# Reading a nanobody's interface with a beta-lactamase

The starting design is a nanobody (VHH) set against a beta-lactamase from Campylobacter concisus, possibly a single domain of it. Every structure and binding effect here comes from computation, not measurement.

Target sequence: MLQPSELVSRAKEYEKASKLYFKACKLDFADACNNLASLYDDALGVEKDDEVAFRYYNKACRLDSASGCKHLAYFYYHGIGTKKDKKLSKKELNKACKLGLKEACEIVRDFH

Starting nanobody: QVQLVESGGGVVQPGRSLRLSCAASGSVSSIKNVGWYRQAPGKQRELVASINLRVGSINYADSVKGRFTISRDNSKNTMYLQMNSLKPEDTAVYYCYAKVPDSSSTNPFGGEYYWGQGTQVTVSS

Predicted structure:
Amino acid sequence: MLQPSELVSRAKEYEKASKLYFKACKLDFADACNNLASLYDDALGVEKDDEVAFRYYNKACRLDSASGCKHLAYFYYHGIGTKKDKKLSKKELNKACKLGLKEACEIVRDFH
Amino acid sequence: QVQLVESGGGVVQPGRSLRLSCAASGSVSSIKNVGWYRQAPGKQRELVASINLRVGSINYADSVKGRFTISRDNSKNTMYLQMNSLKPEDTAVYYCYAKVPDSSSTNPFGGEYYWGQGTQVTVSS
């Protein structure tokens, strides 16, 4: 169990990371967009915001981040930050599979 | 594998209170996020409240701030949502969730959601 001072220090480091990922994502670095989305998804250094997380996962997936496509697929599947859409969920999961993410290929094989 | 079971939903009049519970079992030591979403007919599933267990942050949707409180009983692997001053617009199916680390992701912050079955809350005169 972390002490309060350690929790505050970690929150400040995540806040600094969010600013750097934002700048890198504006320069179209796919992993930065994916990481930034996860900070909003998990409320790490920023307030939780599923719509913002969705937008950055979408941008990460457009930039061919396999992880971005997988997370985007989960958001479509459950209607988090976007309207639920299982057809788009499967499409984005297939993209993650084609980009080399083996777990995405397994999930697509048994897709609902 | 994480299993989640909600309870405490029901039908209440506006202005009343309800307390939802979510009991977690299975691989509970790996959970990094917990919380509640809700979904009304024809709407997106929206965040109500969440706890990030790694940094201790708690987040509430603006629509419930000051009325709802999320809490945990560490000894029982159970979280709660105290819902006060309920309004008709709070009517929805409430889902508890947990996130665990994504073992194969290149994103060190990523994770997978596990969901409860949902419990109906109806606020009606």

Numbering runs sequentially along each chain, without an antibody scheme.

The binder's CDR3 loop lies along the target's helices, with F109 in a largely hydrophobic patch and K99 paired with the target's D41 and D42. CDR2 meets the target's D42 to K48 stretch, while framework residues Y37 and W115 rest against the target's I80. Each step makes replacements in the incumbent, the best design so far.

## CDR3 and the target's helices

Step 1 is S57→T/D102→P/F109→L. In CDR2, S57 hydrogen-bonds to the backbone of the target's A43. In CDR3, D102 forms a salt bridge with the target's K70, and F109 nestles among the target's Y14, Y21, N35, L39 and L44. Briefly, what happens to binding?

Prediction: little effect. T57 only grazes the target, and P102 and L109 make no lasting contact. The binder's W115 also loses a hydrogen bond, while its N33 gains one to the backbone of the target's D42. The contacts do not explain why so much loss is tolerated.

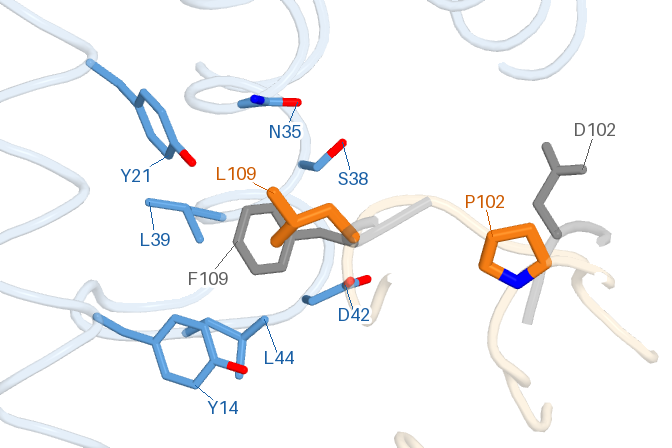
F109→L and D102→P, with old side chains gray, new ones orange, and target residues including Y14, Y21, L39 and L44 blue. These views use one predicted model apiece and draw its polar contacts as dashes; only those that persist from model to model count as bonds in the text.

Step 2 is D102→E/S104→Y/E112→L, all in CDR3. D102 and E112 both pair with the target's K70 but sit near its like-charged E103, to which S104 hydrogen-bonds. How does this variant bind compared with the incumbent?

Prediction: about as well. E102 keeps the salt bridge, Y104 has no steady partner, and L112 leans on the target's Y74. Hydrophobic contact and reduced repulsion may offset the lost polar bonds.

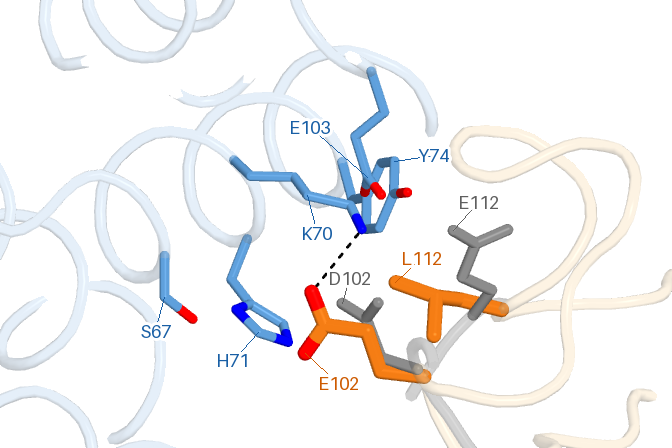
E112→L and D102→E near the target's K70, Y74 and E103.

Step 3 is G110→S, at a CDR3 glycine that brushes the target's S38 and H71. Might this make the nanobody a weaker binder?

Prediction: not weaker, just roughly equivalent. S110 hydrogen-bonds to the target's S67 and H71. Such bonds may only repay the cost of taking polar groups out of water.

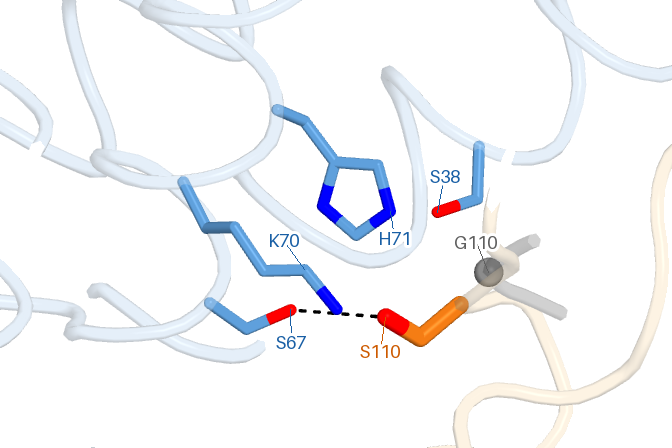
G110→S beside the target's S38, S67 and H71.

Step 4 is S104→I/N107→Y/E112→F. These CDR3 residues hydrogen-bond to the target's E103, hydrogen-bond to its S38 and pair with its K70, respectively. Hypothetically, would binding be worse or better?

Prediction: neither. I104 contacts the target's S67 and L101, and F112 its Y74, while Y107 finds no stable partner. Trading polar bonds for nonpolar contact again seems to come out even.

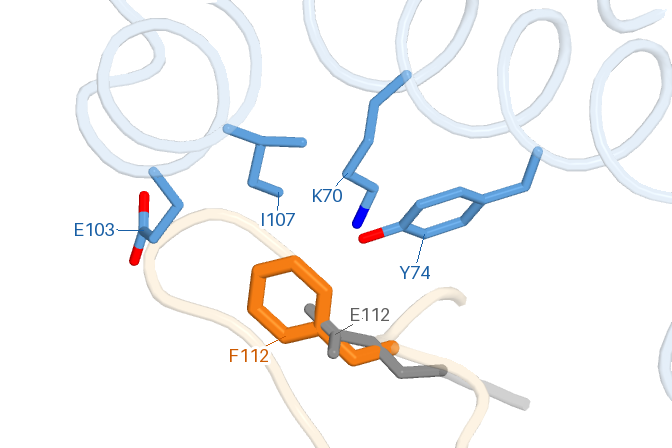
E112→F near the target's K70, Y74 and E103.

Step 5 is D102→Y/S104→Y/G110→Q. It replaces a salt bridge to the target's K70, a hydrogen bond to its E103 and a light touch on its S38 and H71. In short, what is the effect?

Prediction: essentially none. Y102 lies against the target's K70 and E103, while Y104 and Q110 make no steady contact. This side of CDR3 seems able to accommodate bulk without profiting from it.

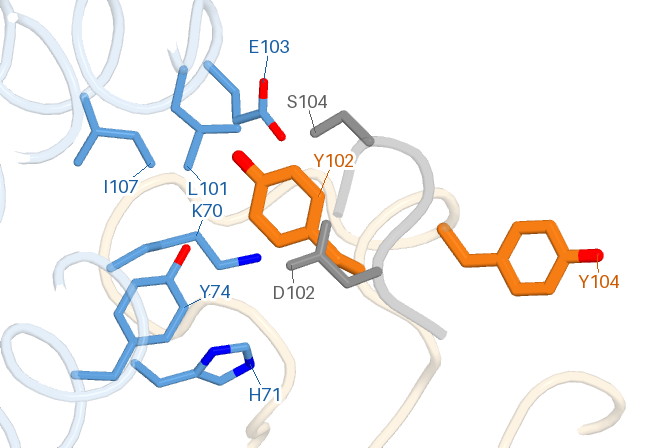
D102→Y and S104→Y around the target's K70, L101 and E103.

## Across the binding loops

Step 6 is N33→R/S50→D/V55→I/S104→K. N33 in CDR1 skims the target's D42. In CDR2, S50 skims the target's K48 and V55 rests on its Y14 and L44, while S104 in CDR3 bonds to its E103. How does the variant compare?

Prediction: it binds much as the incumbent does. R33 bonds to the backbone of the target's D42, I55 shifts to its L2 and L7, and K104 lies against its E103. D50 has no partner, and the binder's N52 and S57 lose their hydrogen bonds, so gains and losses may cancel.

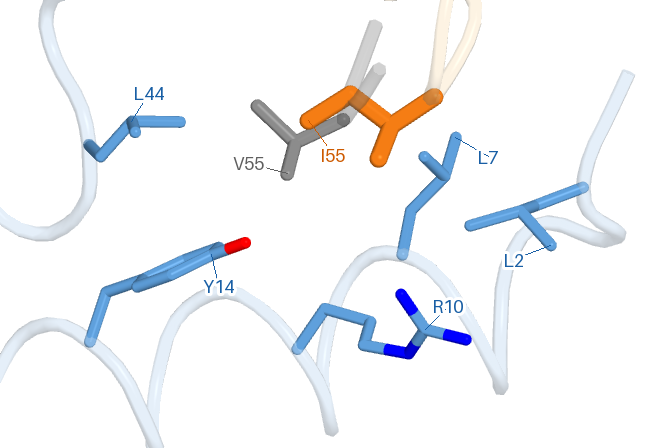
V55→I among the target's L2, L7, Y14 and L44.

Step 7 is N33→R/D102→Q/S104→H, at the residues that skim the target's D42, pair with its K70 and bond to its E103. Would you expect a weaker binder?

Prediction: yes, weaker. The variant cannot be placed reliably on the target, so its contacts are unknown. All three positions tolerate change in earlier steps, leaving the cause unclear.

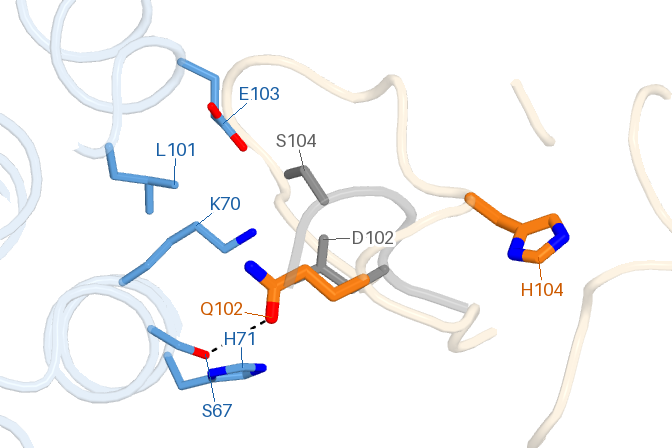
D102→Q and S104→H near the target's S67, K70 and E103.

Step 8 is Y97→I, at the base of CDR3, where the tyrosine only just reaches the target's K48. Would this be worse or better for binding?

Prediction: worse, with no dependable bound arrangement. So slight a contact hardly explains the loss. The aromatic ring may instead support the binder's own loop and framework.

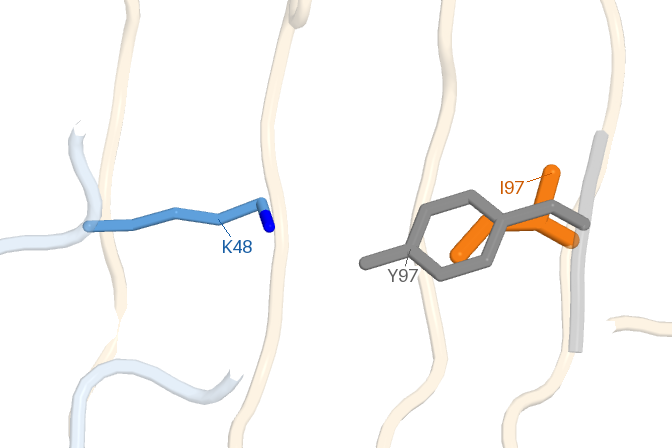
Y97→I beside the target's K48.

Step 9 is N52→R/F109→Q/Y113→K. N52 in CDR2 hydrogen-bonds to the backbone of the target's D42, and F109 fills the hydrophobic patch. Y113 in CDR3 bonds to the target's D41 and lies against its I80. Briefly, how does binding fare?

Prediction: it is greatly impaired, and the complex is uncertain. Losing two aromatic rings while putting a long, charged side chain at position 52 could disrupt several areas at once. No single replacement can be blamed.

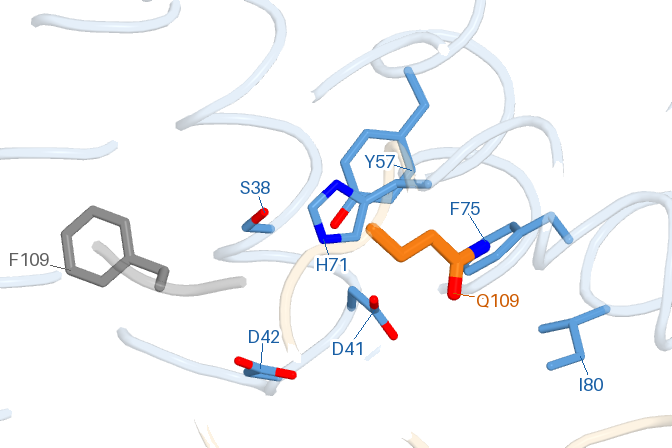
F109→Q, with the variant laid onto the earlier design's pose, and the target's S38, D41, D42 and H71.

Step 10 is G56→S/G111→L/E112→R/Y113→A. G56 in CDR2 grazes the target's L7, and G111 in CDR3 its H71 and Y74. E112 pairs with the target's K70, and Y113 meets its D41 and I80. How does this variant bind relative to the incumbent?

Prediction: more weakly, and without a trustworthy placement. Arginine could repel the target's K70, alanine gives up the tyrosine's contacts, and the glycines may be needed for the loops to turn.

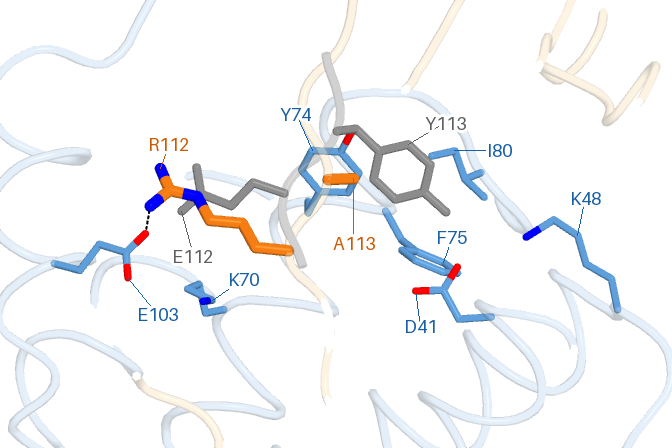
Y113→A and E112→R near the target's D41, K70 and I80.

Step 11 is V55→F/N107→S/E112→V. V55 rests on the target's Y14 and L44, N107 bonds to its S38, and E112 pairs with its K70. Might these replacements weaken binding?

Prediction: yes, they do, and how the variant sits is unresolved. Since isoleucine is tolerated at 55, the larger phenylalanine may crowd the site, though the other replacements could contribute.

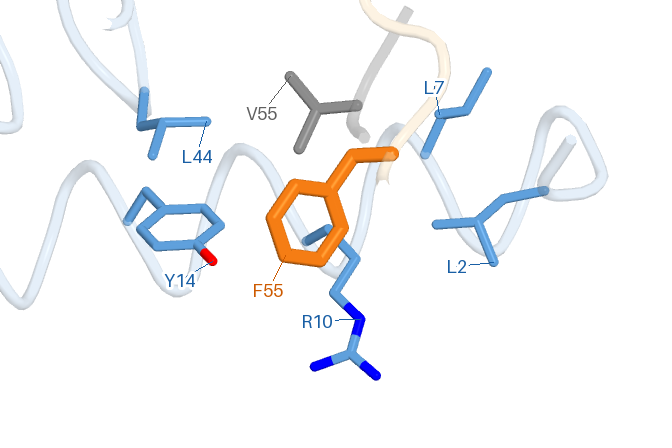
V55→F among the target's L7, R10, Y14 and L44.

Step 12 is G56→L/N59→Q/D102→Y/N107→F. In CDR2, G56 grazes the target's L7 and N59 bonds to the backbone of its K48. D102 and N107 engage the target's K70 and S38. Hypothetically, is this worse or better?

Prediction: worse, with no reliable model of the complex. Aromatic residues at 102 and 107 are tolerated in earlier steps, so suspicion falls tentatively on the CDR2 pair.

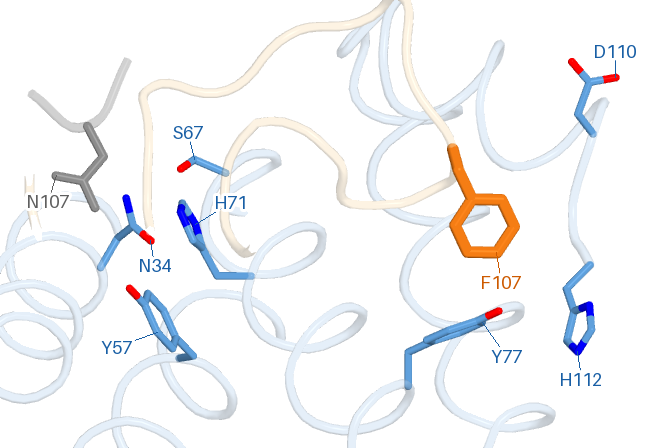
N107→F, with the variant laid onto the earlier design's pose, and the target's N34, S67 and H71.

## Around the target's D42 and K70

Step 13 is N52→D/Y97→K/D102→N/S104→Y. N52 bonds to the backbone of the target's D42, Y97 brushes its K48, D102 pairs with its K70, and S104 bonds to its E103. In brief, what happens?

Prediction: binding is impaired, and the new contacts cannot be read with confidence. D52 would bring negative charge near the target's D42, and K97 positive charge near its K48. Losing the ring at 97 may also matter, as in step 8.

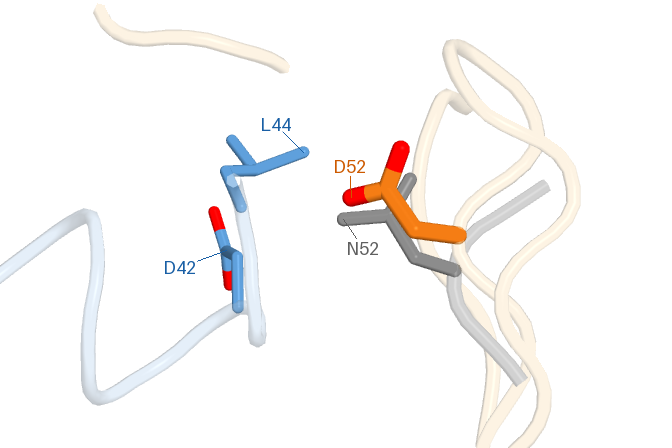
N52→D beside the target's D42 and L44.

Step 14 is N52→S alone, at the CDR2 residue that bonds to the backbone of the target's D42. How does this variant bind compared with the incumbent?

Prediction: more tightly, and it becomes the incumbent. S52 keeps the hydrogen bond and adds contact with the target's A43. The binder's N33 now bonds to the target's D42 backbone too, while its R54 and V55 reach the target's L44 and A11. A shorter, neutral side chain probably lets CDR2 settle closer.

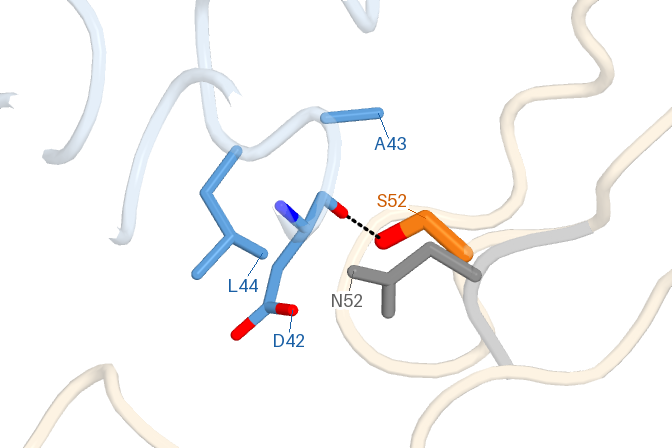
N52→S beside the target's D42, A43 and L44.

Step 15 adds K32→R/K99→R/P108→I to the S52 design. K99 forms salt bridges with the target's D41 and D42, while K32 in CDR1 and P108 in CDR3 have no steady target contact. Might this give a weaker binder?

Prediction: not weaker but stronger, and all three replacements carry forward. R99 keeps both salt bridges, I108 brushes the target's N35, and R32 remains unengaged. The binder's N107 gains a hydrogen bond to the target's N34, although Y113 loses some contact with the target's D41. Arginine's broad charged group may suit the acidic pair, or removing proline may relax CDR3; the effects cannot be separated.

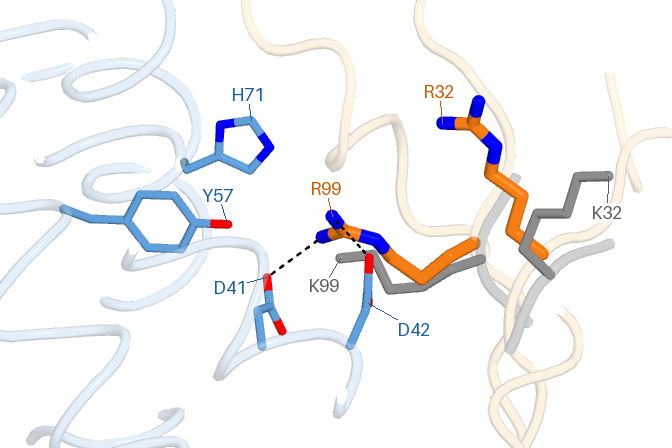
K99→R and K32→R, with the target's D41, D42 and H71.

Step 16 applies S52→T/S57→K/D102→E/E112→D to that incumbent. S52 bonds to the backbone of the target's D42, S57 now only grazes its A43, and D102 and E112 pair with its K70 near its E103. Would binding be worse or better?

Prediction: better, and these replacements are kept. T52 retains the backbone bond and touches the target's L44, while K57 forms a salt bridge with its E47. E102 and D112 both hold the target's K70, and E102 also bonds to its S67, no longer sitting near its E103. The binder's R99 gains a bond to the target's H71. Better charge matching is a plausible reason, but no replacement is isolated.

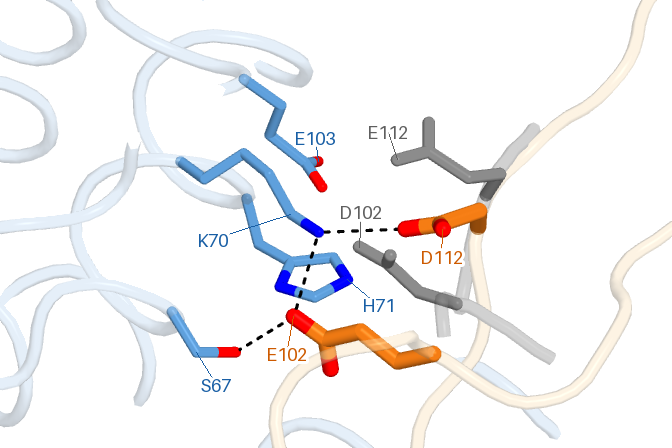
D102→E and E112→D around the target's S67, K70 and E103.

## The whole interface

The best design overall comes from step 16 and carries K32→R/N52→T/S57→K/K99→R/D102→E/P108→I/E112→D. It is predicted to bind far better than the start, with a confidently modelled interface.

Final nanobody: QVQLVESGGGVVQPGRSLRLSCAASGSVSSIRNVGWYRQAPGKQRELVASITLRVGKINYADSVKGRFTISRDNSKNTMYLQMNSLKPEDTAVYYCYARVPESSSTNIFGGDYYWGQGTQVTVSS

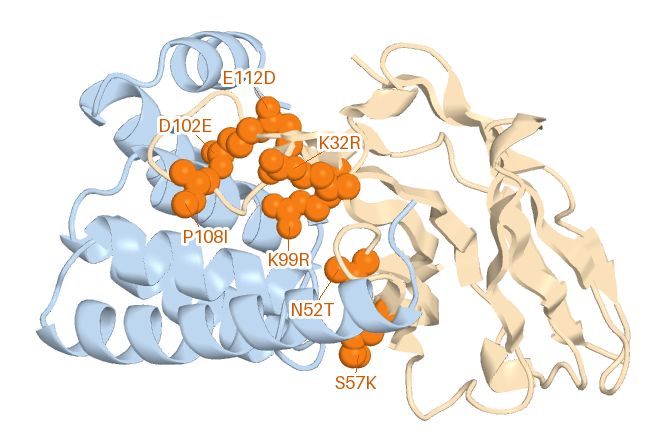
The final complex, with the target pale blue, the binder pale orange and side chains that differ from the start as orange spheres.

The predictions favor a small, neutral hydroxyl side chain at binder position 52, bonding to the backbone of the target's D42. Serine there is the only gain traced to a single replacement. The best design also matches charges, with R99 against the target's D41 and D42, K57 against its E47, and acids at 102 and 112 against its K70.

Nonpolar contact comes from the binder's V55 and F109 around the target's Y14 and L44, and from Y37 and W115 at the target's I80, although a variant with leucine at 109 holds level. Extra bulk at 102, 104 or 110 brings no evident gain.

The predictions favor keeping the binder's Y97 most directly. On weaker evidence from combined replacements, they also favor keeping Y113, G56 and G111, and avoiding charge at 52, a large ring at 55 and positive charge facing the target's K70.